The target is cobalt-precorrin 5A hydrolase from Actinomycetes, possibly a single domain of it.

Target sequence: MGDLVVGIGARDGVDPDTVLAAISAVVDDPTELHALATLERKATESSIAIAAAELGVPVLGFTADELSAVDVPTPSGRVAAEVGTPSVAEAAALLGAGGGDLLVRKRARNGVTVAVARNVW

Starting nanobody sequence: QVQLVESGGGLVQAGGSLRLSCAASGSISNIYAMGWYRQAPGKQREVVATSIGGRLTIYADSVKGRFTISRDNDKNTVDLQMNNLKPEDTADYYCRASVINEDLPSTAYWGQGTQVTVSS

Predicted starting complex, target first:
């Protein structure tokens, strides 16, 4: 199993290649992936499910309540300059990774938002 | 499939304590989260506490400092210790397990619920 969890927020109707492109922009080596994580309703969406199957990883779904309850870790100096609350992508990455540090803050591309956390399981 | 068996609900006076327990059986190797939700009359079901991967815990703000979730990975149980109970904690409490499905998106299983009533 790989070491990275990618959290995903996506517009309805985004195709799987757009999801894959967004992931590849933030993960250089797909063998490092442990899982994709997203809002529970989106975990059944065909674009995310197809992208996960292509990458050979599971999709972890989290409820809106779970995502909204996540505490943002006190960031290192590199992250401390940003103002705002975690997105769905960031919260899902953190929960899927077991509360490890965000390695990549949210990045949006063509209706897909991604974030990366290091799995601590 | 996963079966969830809940216990521990009941009637308690405000300020008291209860401990809820939930045991999972069946295809349990793929459970990545177990926790407790509650639904009060006229309200939507809401998270109370969740143990994710057995190491990360999250709590609703309304229960922080009063409730403690604990998970026993050997027995596949999740317990909720509820201290300093208040009338607003009165609700049906449901155990929930989130399960990885490699061929399908993740799936959640629910217990049948146990009622907690906190009297003034």
């Amino acid at each position: 199993m790989g070491d990275l969890v990618v959290g995903i927020g996506a517009r309805d109707g985004v195709d799987p290649d757009t999801v894959l492109a967004a992931i590849s922009a933030v993960v250089d080596d797909p063998t490092e992936l442990h899982a994709l994580a997203t809002l529970e309703r989106k975990a059944t969406e065909s674009s995310i499910a197809i992208a996960a199957a292509e990458l050979g990883v599971p999709v972890l779904g989290f409820t809106a309540d779970e995502l909204s309850a996540v505490d943002v870790p006190t960031p290192s100096g590199r992250v401390a300059a940003e103002v705002g609350t975690p997105s769905v992508a960031e919260a899902a990455a953190l929960l899927g990774a077991g509360g490890g540090d965000l390695l990549v803050r949210k990045r949006a591309r063509n209706g897909v938002t991604v974030a990366v956390a290091r799995n601590v399981w | 499939q996963v079966q969830l068996v809940e216990s521990g609900g009941g009637l308690v006076q405000a300020g008291g304590s209860l401990r809820l327990s939930c045991a999972a059986s069946g295809s349990i190797s793929n459970i990545y989260a177990m926790g407790w939700y509650r639904q009060a009359p006229g309200k939507q079901r809401e998270v109370v506490a969740t143990s994710i991967g057995g190491r990360l815990t999250i709590y609703a703000d309304s229960v922080k400092g009063r409730f403690t979730i604990s998970r026993d990975n050997d027995k596949n149980t999740v317990d909720l210790q509820m201290n300093n109970l208040k009338p607003e904690d009165t609700a049906d409490y449901y155990c929930r397990a989130s399960v990885i499905n490699e061929d399908l998106p993740s799936t959640a299983y629910w217990g049948q619920g146990t009622q907690v009533t906190v009297s003034s």

Nothing here has been assayed: structures and binding effects alike are computed predictions.

The first candidate puts tryptophan in place of both Tyr32 and Arg55, and methionine in place of Ile52. With these swaps, predicted binding gets far worse. Originally, Tyr32 and Arg55 hydrogen-bond to the target backbone at Gly61 and Val120 respectively, while Ile52 rests against target Phe62, Leu95 and Trp121. The variant cannot be placed reliably, so no single swap can be blamed, and the starting design stays.

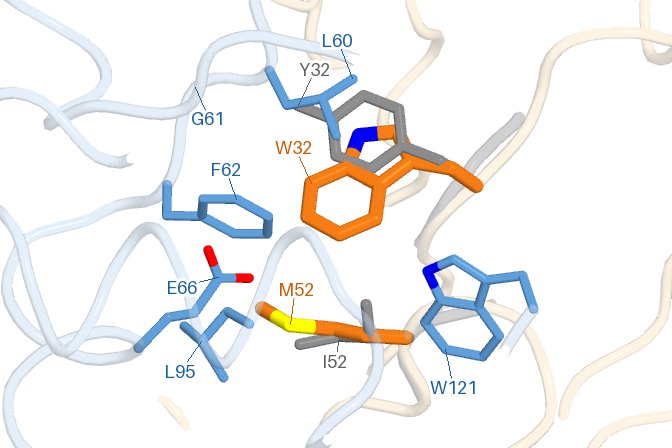
Tryptophan in place of Tyr32 and methionine in place of Ile52, overlaid on the earlier pose near target Leu60, Phe62 and Leu95, with old side chains gray, new ones orange and target residues blue. Dashes in these pictures mark polar contacts in a single prediction; the text counts only contacts that most of the models share.

The expected outcome of phenylalanine in place of Gly53 is a large improvement. Glycine at this CDR2 position only grazes target Trp121, whereas the ring lies against target Leu60, Gly96, Gly98 and Trp121. It probably buries nonpolar surface that glycine, having no side chain, leaves uncovered. This becomes the best design so far.

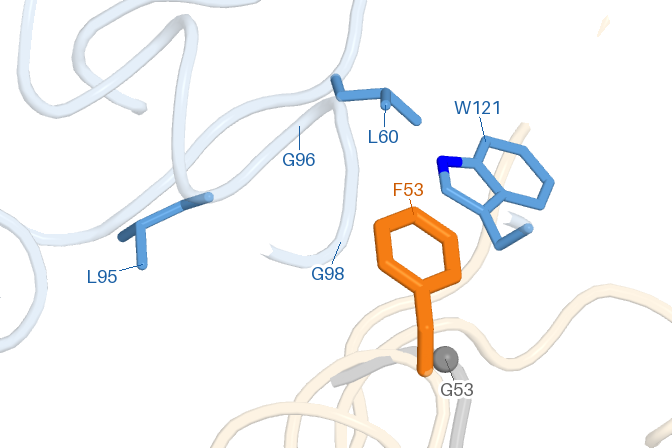
Phenylalanine in place of Gly53, with target Leu60, Gly96, Gly98 and Trp121.

Threonine in place of Ile28 is predicted to be about neutral for binding. Neither residue makes lasting contact with the target from this CDR1 position, which likely explains why the added polarity matters little. Ile28 stays.

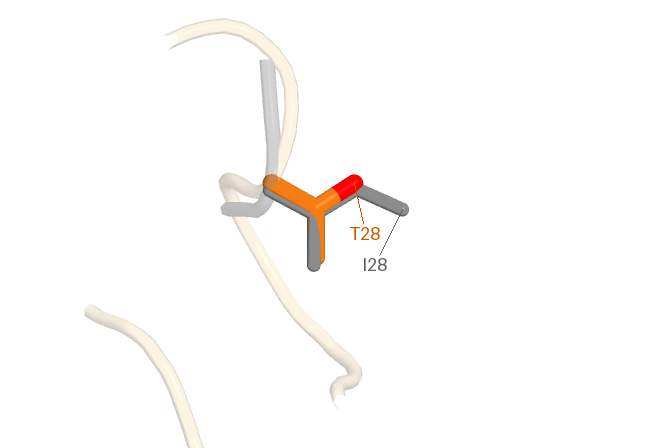
Threonine in place of Ile28, with no target residue near enough to draw.

Lysine in place of both Arg55 and Tyr59, with proline in place of Ile100, yields a looser binder in the prediction. Lys55 keeps target Trp121 but loses Val120, and Lys59 gives up a faint touch on target Ala69. Pro100 still meets target Leu60, but other CDR3 contacts shift: the binder's Asn101 and Leu104 gain target Val59 and Thr44 respectively, while its Pro105 leaves target Ala43 and Thr44. Proline's constrained backbone may reshape the loop, though its effect is not isolated. None of the swaps is kept.

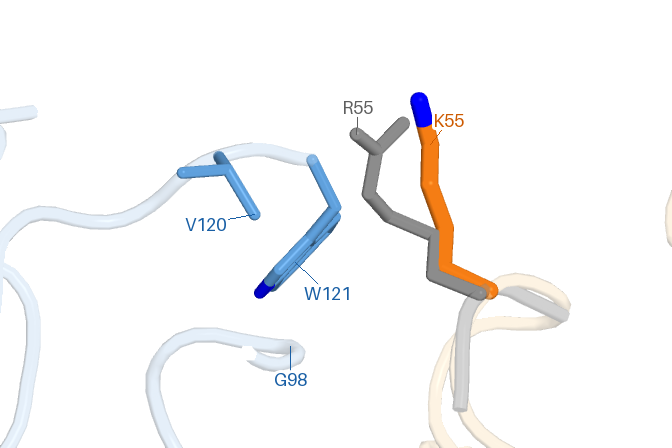
Lysine in place of Arg55, with target Gly98, Val120 and Trp121.

Methionine in place of Ile52: a worse binder, as modelled. Both side chains contact target Phe62 and Leu95, and methionine also reaches target Glu66, so lost contacts do not explain the result. Compact, branched isoleucine may simply fit better than a longer, flexible chain, and it is retained.

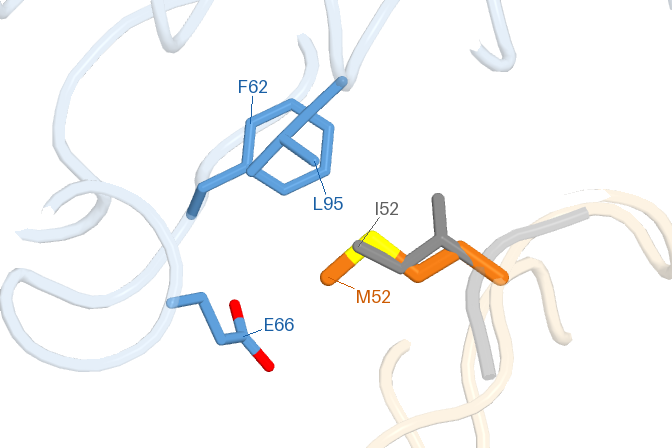
Methionine in place of Ile52, with target Phe62, Glu66 and Leu95.

When it comes to leucine in place of Phe53, histidine in place of Arg96 and tyrosine in place of Pro105, computed binding gets far worse. Leu53 holds target Gly96 and Trp121 but misses Leu60 and Gly98. His96, shorter and mostly uncharged, loses the salt bridge to target Glu40, and Tyr105 fails to keep proline's seat on target Ala43 and Thr44. Any of these losses could contribute, and the candidate is dropped.

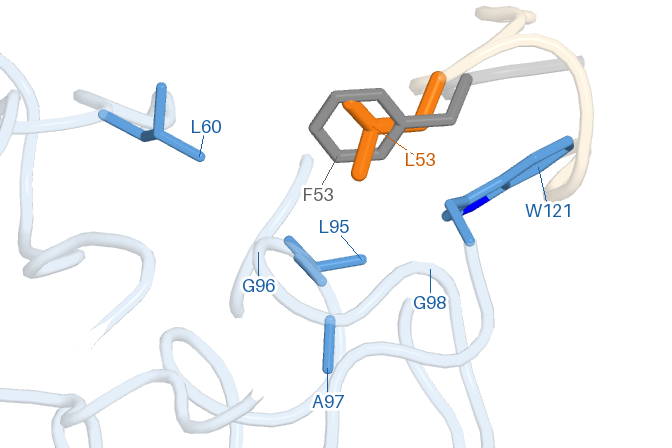
Leucine in place of Phe53, with target Leu60, Gly96, Gly98 and Trp121.

For leucine in place of both Ile58 and Ile100, with glycine in place of Leu104, the predicted outcome is an improvement. Leu58 adds target Val70 to existing contacts with Glu66, Ala69 and Leu95. Leu100 keeps target Leu60 and also reaches target Pro58 and Trp121, perhaps because leucine branches farther from the backbone. Gly104 brushes target Pro58 and Val59, where Leu104 has no stable partner. The set apparently outweighs a lost hydrogen bond between binder Thr50 and target Glu66, and all three swaps join Phe53 in the best design so far.

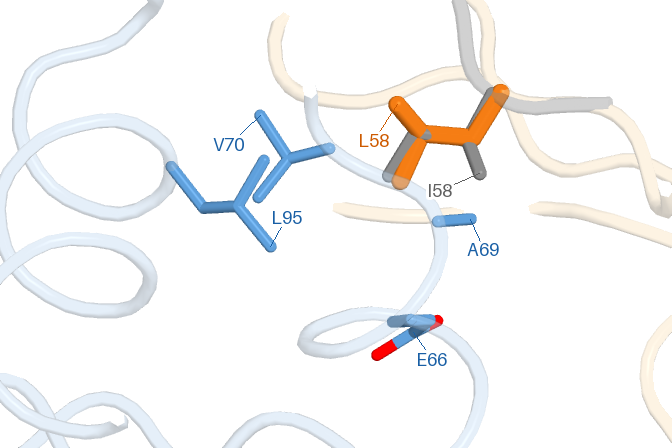
Leucine in place of Ile58, with target Glu66, Ala69, Val70 and Leu95.

Tyrosine in place of Leu56 is a large predicted loss for binding. Leucine lies across target Leu95, Gly98 and Gly99, but tyrosine retains only Leu95. The binder's Phe53 also loses target Gly98, and its Leu58 loses target Val70. The larger, rigid ring probably fits this glycine-rich loop poorly and unsettles its neighbours. Leu56 stays.

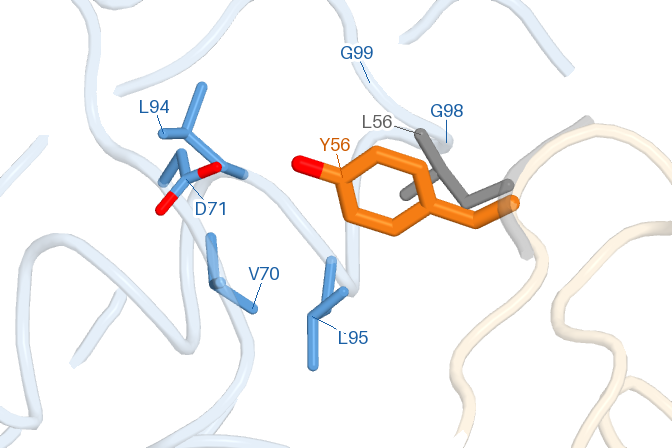
Tyrosine in place of Leu56, with target Val70, Leu95, Gly98 and Gly99.

Putting glycine in place of Phe53, isoleucine in place of Leu100 and leucine in place of Gly104 is expected to yield a far looser binder. Gly53 merely skims target Trp121, Ile100 loses that same residue, and Leu104 has no lasting contact. Given the earlier effect of Phe53 alone, removing its ring likely accounts for much of the decline. These reversions are discarded.

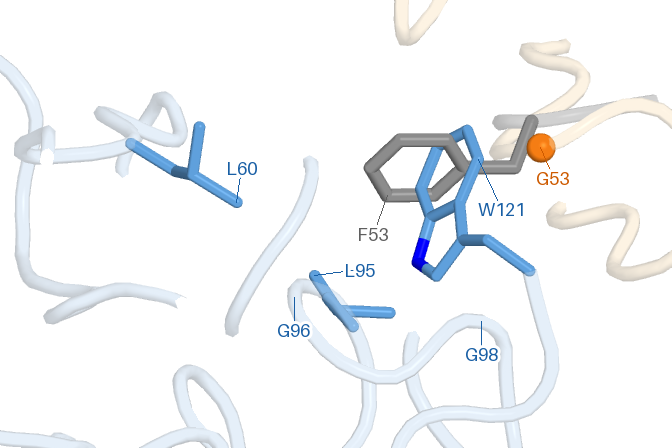
Glycine in place of Phe53, with target Leu60, Gly96, Gly98 and Trp121.

Glycine in place of Ile52, isoleucine in place of Leu56 and glutamate in place of Ser106: a far worse binder by prediction. No dependable pose emerges, so explanations are tentative. Glycine removes the side chain that meets target Phe62 and Leu95, and isoleucine changes the shape offered to target Gly98 and Gly99. Glutamate brings bulk and charge where serine hydrogen-bonds to the backbone of target Gly61. The best design so far stands.

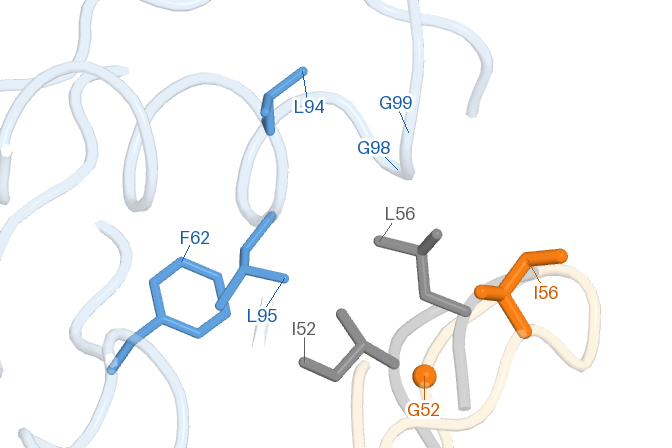
Isoleucine in place of Leu56 and glycine in place of Ile52, overlaid on the earlier pose near target Phe62, Leu95, Gly98 and Gly99.

With tryptophan in place of Tyr32 and tyrosine in place of both Arg96 and Leu100, modelled binding gets far worse. The new contacts are unknown because the complex is uncertain. Tyr32 and Leu100 both lean on target Leu60, where larger rings may crowd, and Tyr96 lacks the positive charge that pairs with target Glu40. Nothing is carried forward.

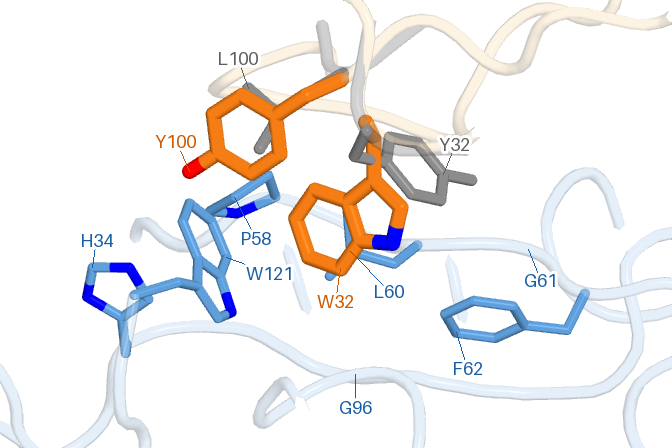
Tryptophan in place of Tyr32 and tyrosine in place of Leu100, overlaid on the earlier pose near target Pro58, Leu60, Phe62 and Trp121.

The computed outcome of tyrosine in place of Thr50, tryptophan in place of Arg55 and phenylalanine in place of Ser106 is a large loss. Beforehand, Thr50 touches target Glu66, Arg55 touches target Val120, and Ser106 bonds to the target backbone at Val59 and Gly61. There may be too little room for aromatic rings, but no trustworthy pose confirms this. The swaps are set aside.

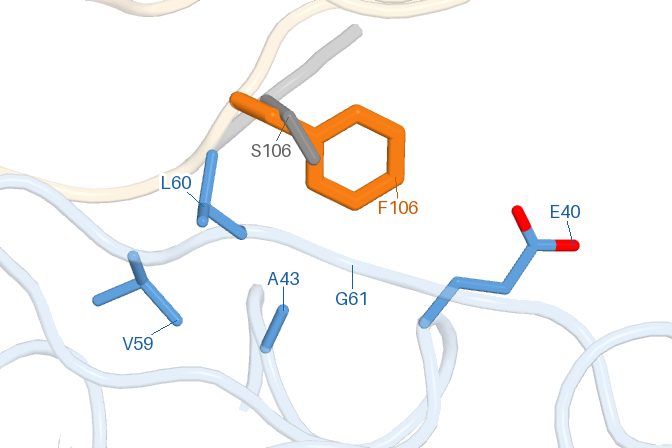
Phenylalanine in place of Ser106, with target Glu40, Ala43, Val59, Leu60 and Gly61.

Isoleucine in place of Leu58 is roughly binding-neutral in the prediction. It gives up target Val70 while keeping Glu66, Ala69 and Leu95. The Val70 contact therefore seems dispensable, which points to binder positions 100 and 104 for the earlier joint gain. Leu58 remains.

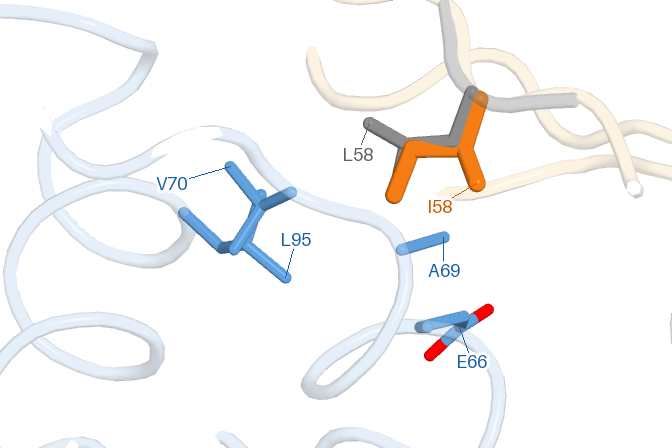
Isoleucine in place of Leu58, with target Glu66, Ala69, Val70 and Leu95.

Isoleucine in place of Gly104, applied to this design, is predicted to yield a looser binder. The light touch on target Pro58 and Val59 disappears, and binder Leu100 loses target Trp121. Glycine may help indirectly, allowing a CDR3 shape that positions Leu100, and it is kept.

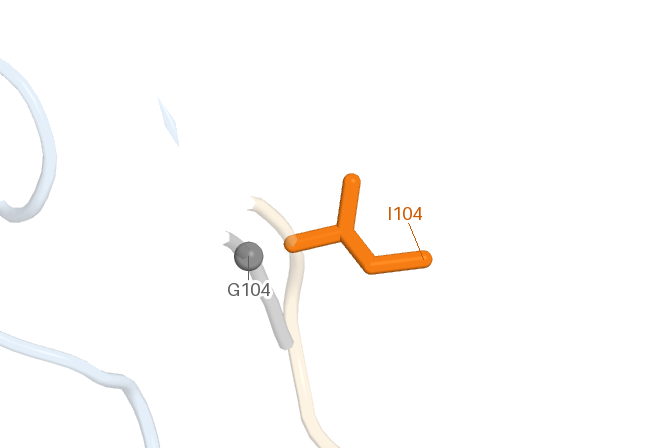
Isoleucine in place of Gly104, with no target residue near enough to draw.

Tyrosine in place of Ala33, proline in place of Thr50 and phenylalanine in place of Leu56: a far worse binder, as computed. Ala33 has no regular target partner, Thr50 meets target Glu66, and Leu56 covers target Leu95, Gly98 and Gly99. Their replacements cannot be located with confidence. Proline may disturb the binder's strand, and a ring at 56 may again fit poorly. The candidate is not adopted.

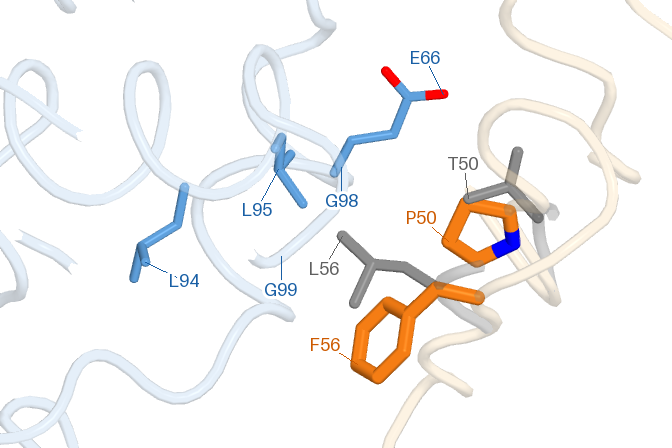
Phenylalanine in place of Leu56 and proline in place of Thr50, overlaid on the earlier pose near target Glu66, Leu95, Gly98 and Gly99.

The best design overall carries Phe53, Leu58, Leu100 and Gly104. Its interface is confidently modelled, and it is predicted to bind far better than the starting nanobody.

Final sequence: QVQLVESGGGLVQAGGSLRLSCAASGSISNIYAMGWYRQAPGKQREVVATSIFGRLTLYADSVKGRFTISRDNDKNTVDLQMNNLKPEDTADYYCRASVLNEDGPSTAYWGQGTQVTVSS

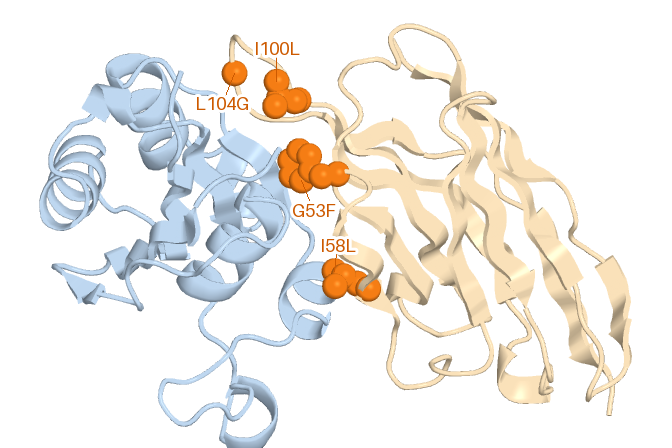
The whole final complex, with the target pale blue, the binder pale orange and side chains that differ from the start as orange spheres.

The predictions favor a binder that covers the target's nonpolar surface around Leu60, Phe62, Leu95 and Trp121 with closely fitting side chains. On the binder, the clearest gain comes from phenylalanine at 53. Single swaps also support isoleucine at 52, leucine at 56 and glycine at 104. Leucine at 100 looks useful but is never tested alone, while 58 accepts either leucine or isoleucine.

Polar contacts surround this patch: binder Tyr32 and Ser106 bond to the target backbone, binder Arg96 pairs with target Glu40, and the unvaried framework residues Tyr37 and Val47 engage target Thr63, Asp65 and Glu66. The predictions argue against methionine at 52, an aromatic ring at 56 and isoleucine at 104. They also disfavor enlarging positions 32, 50 and 106 or removing the charge at 96, although that evidence comes only from combined swaps.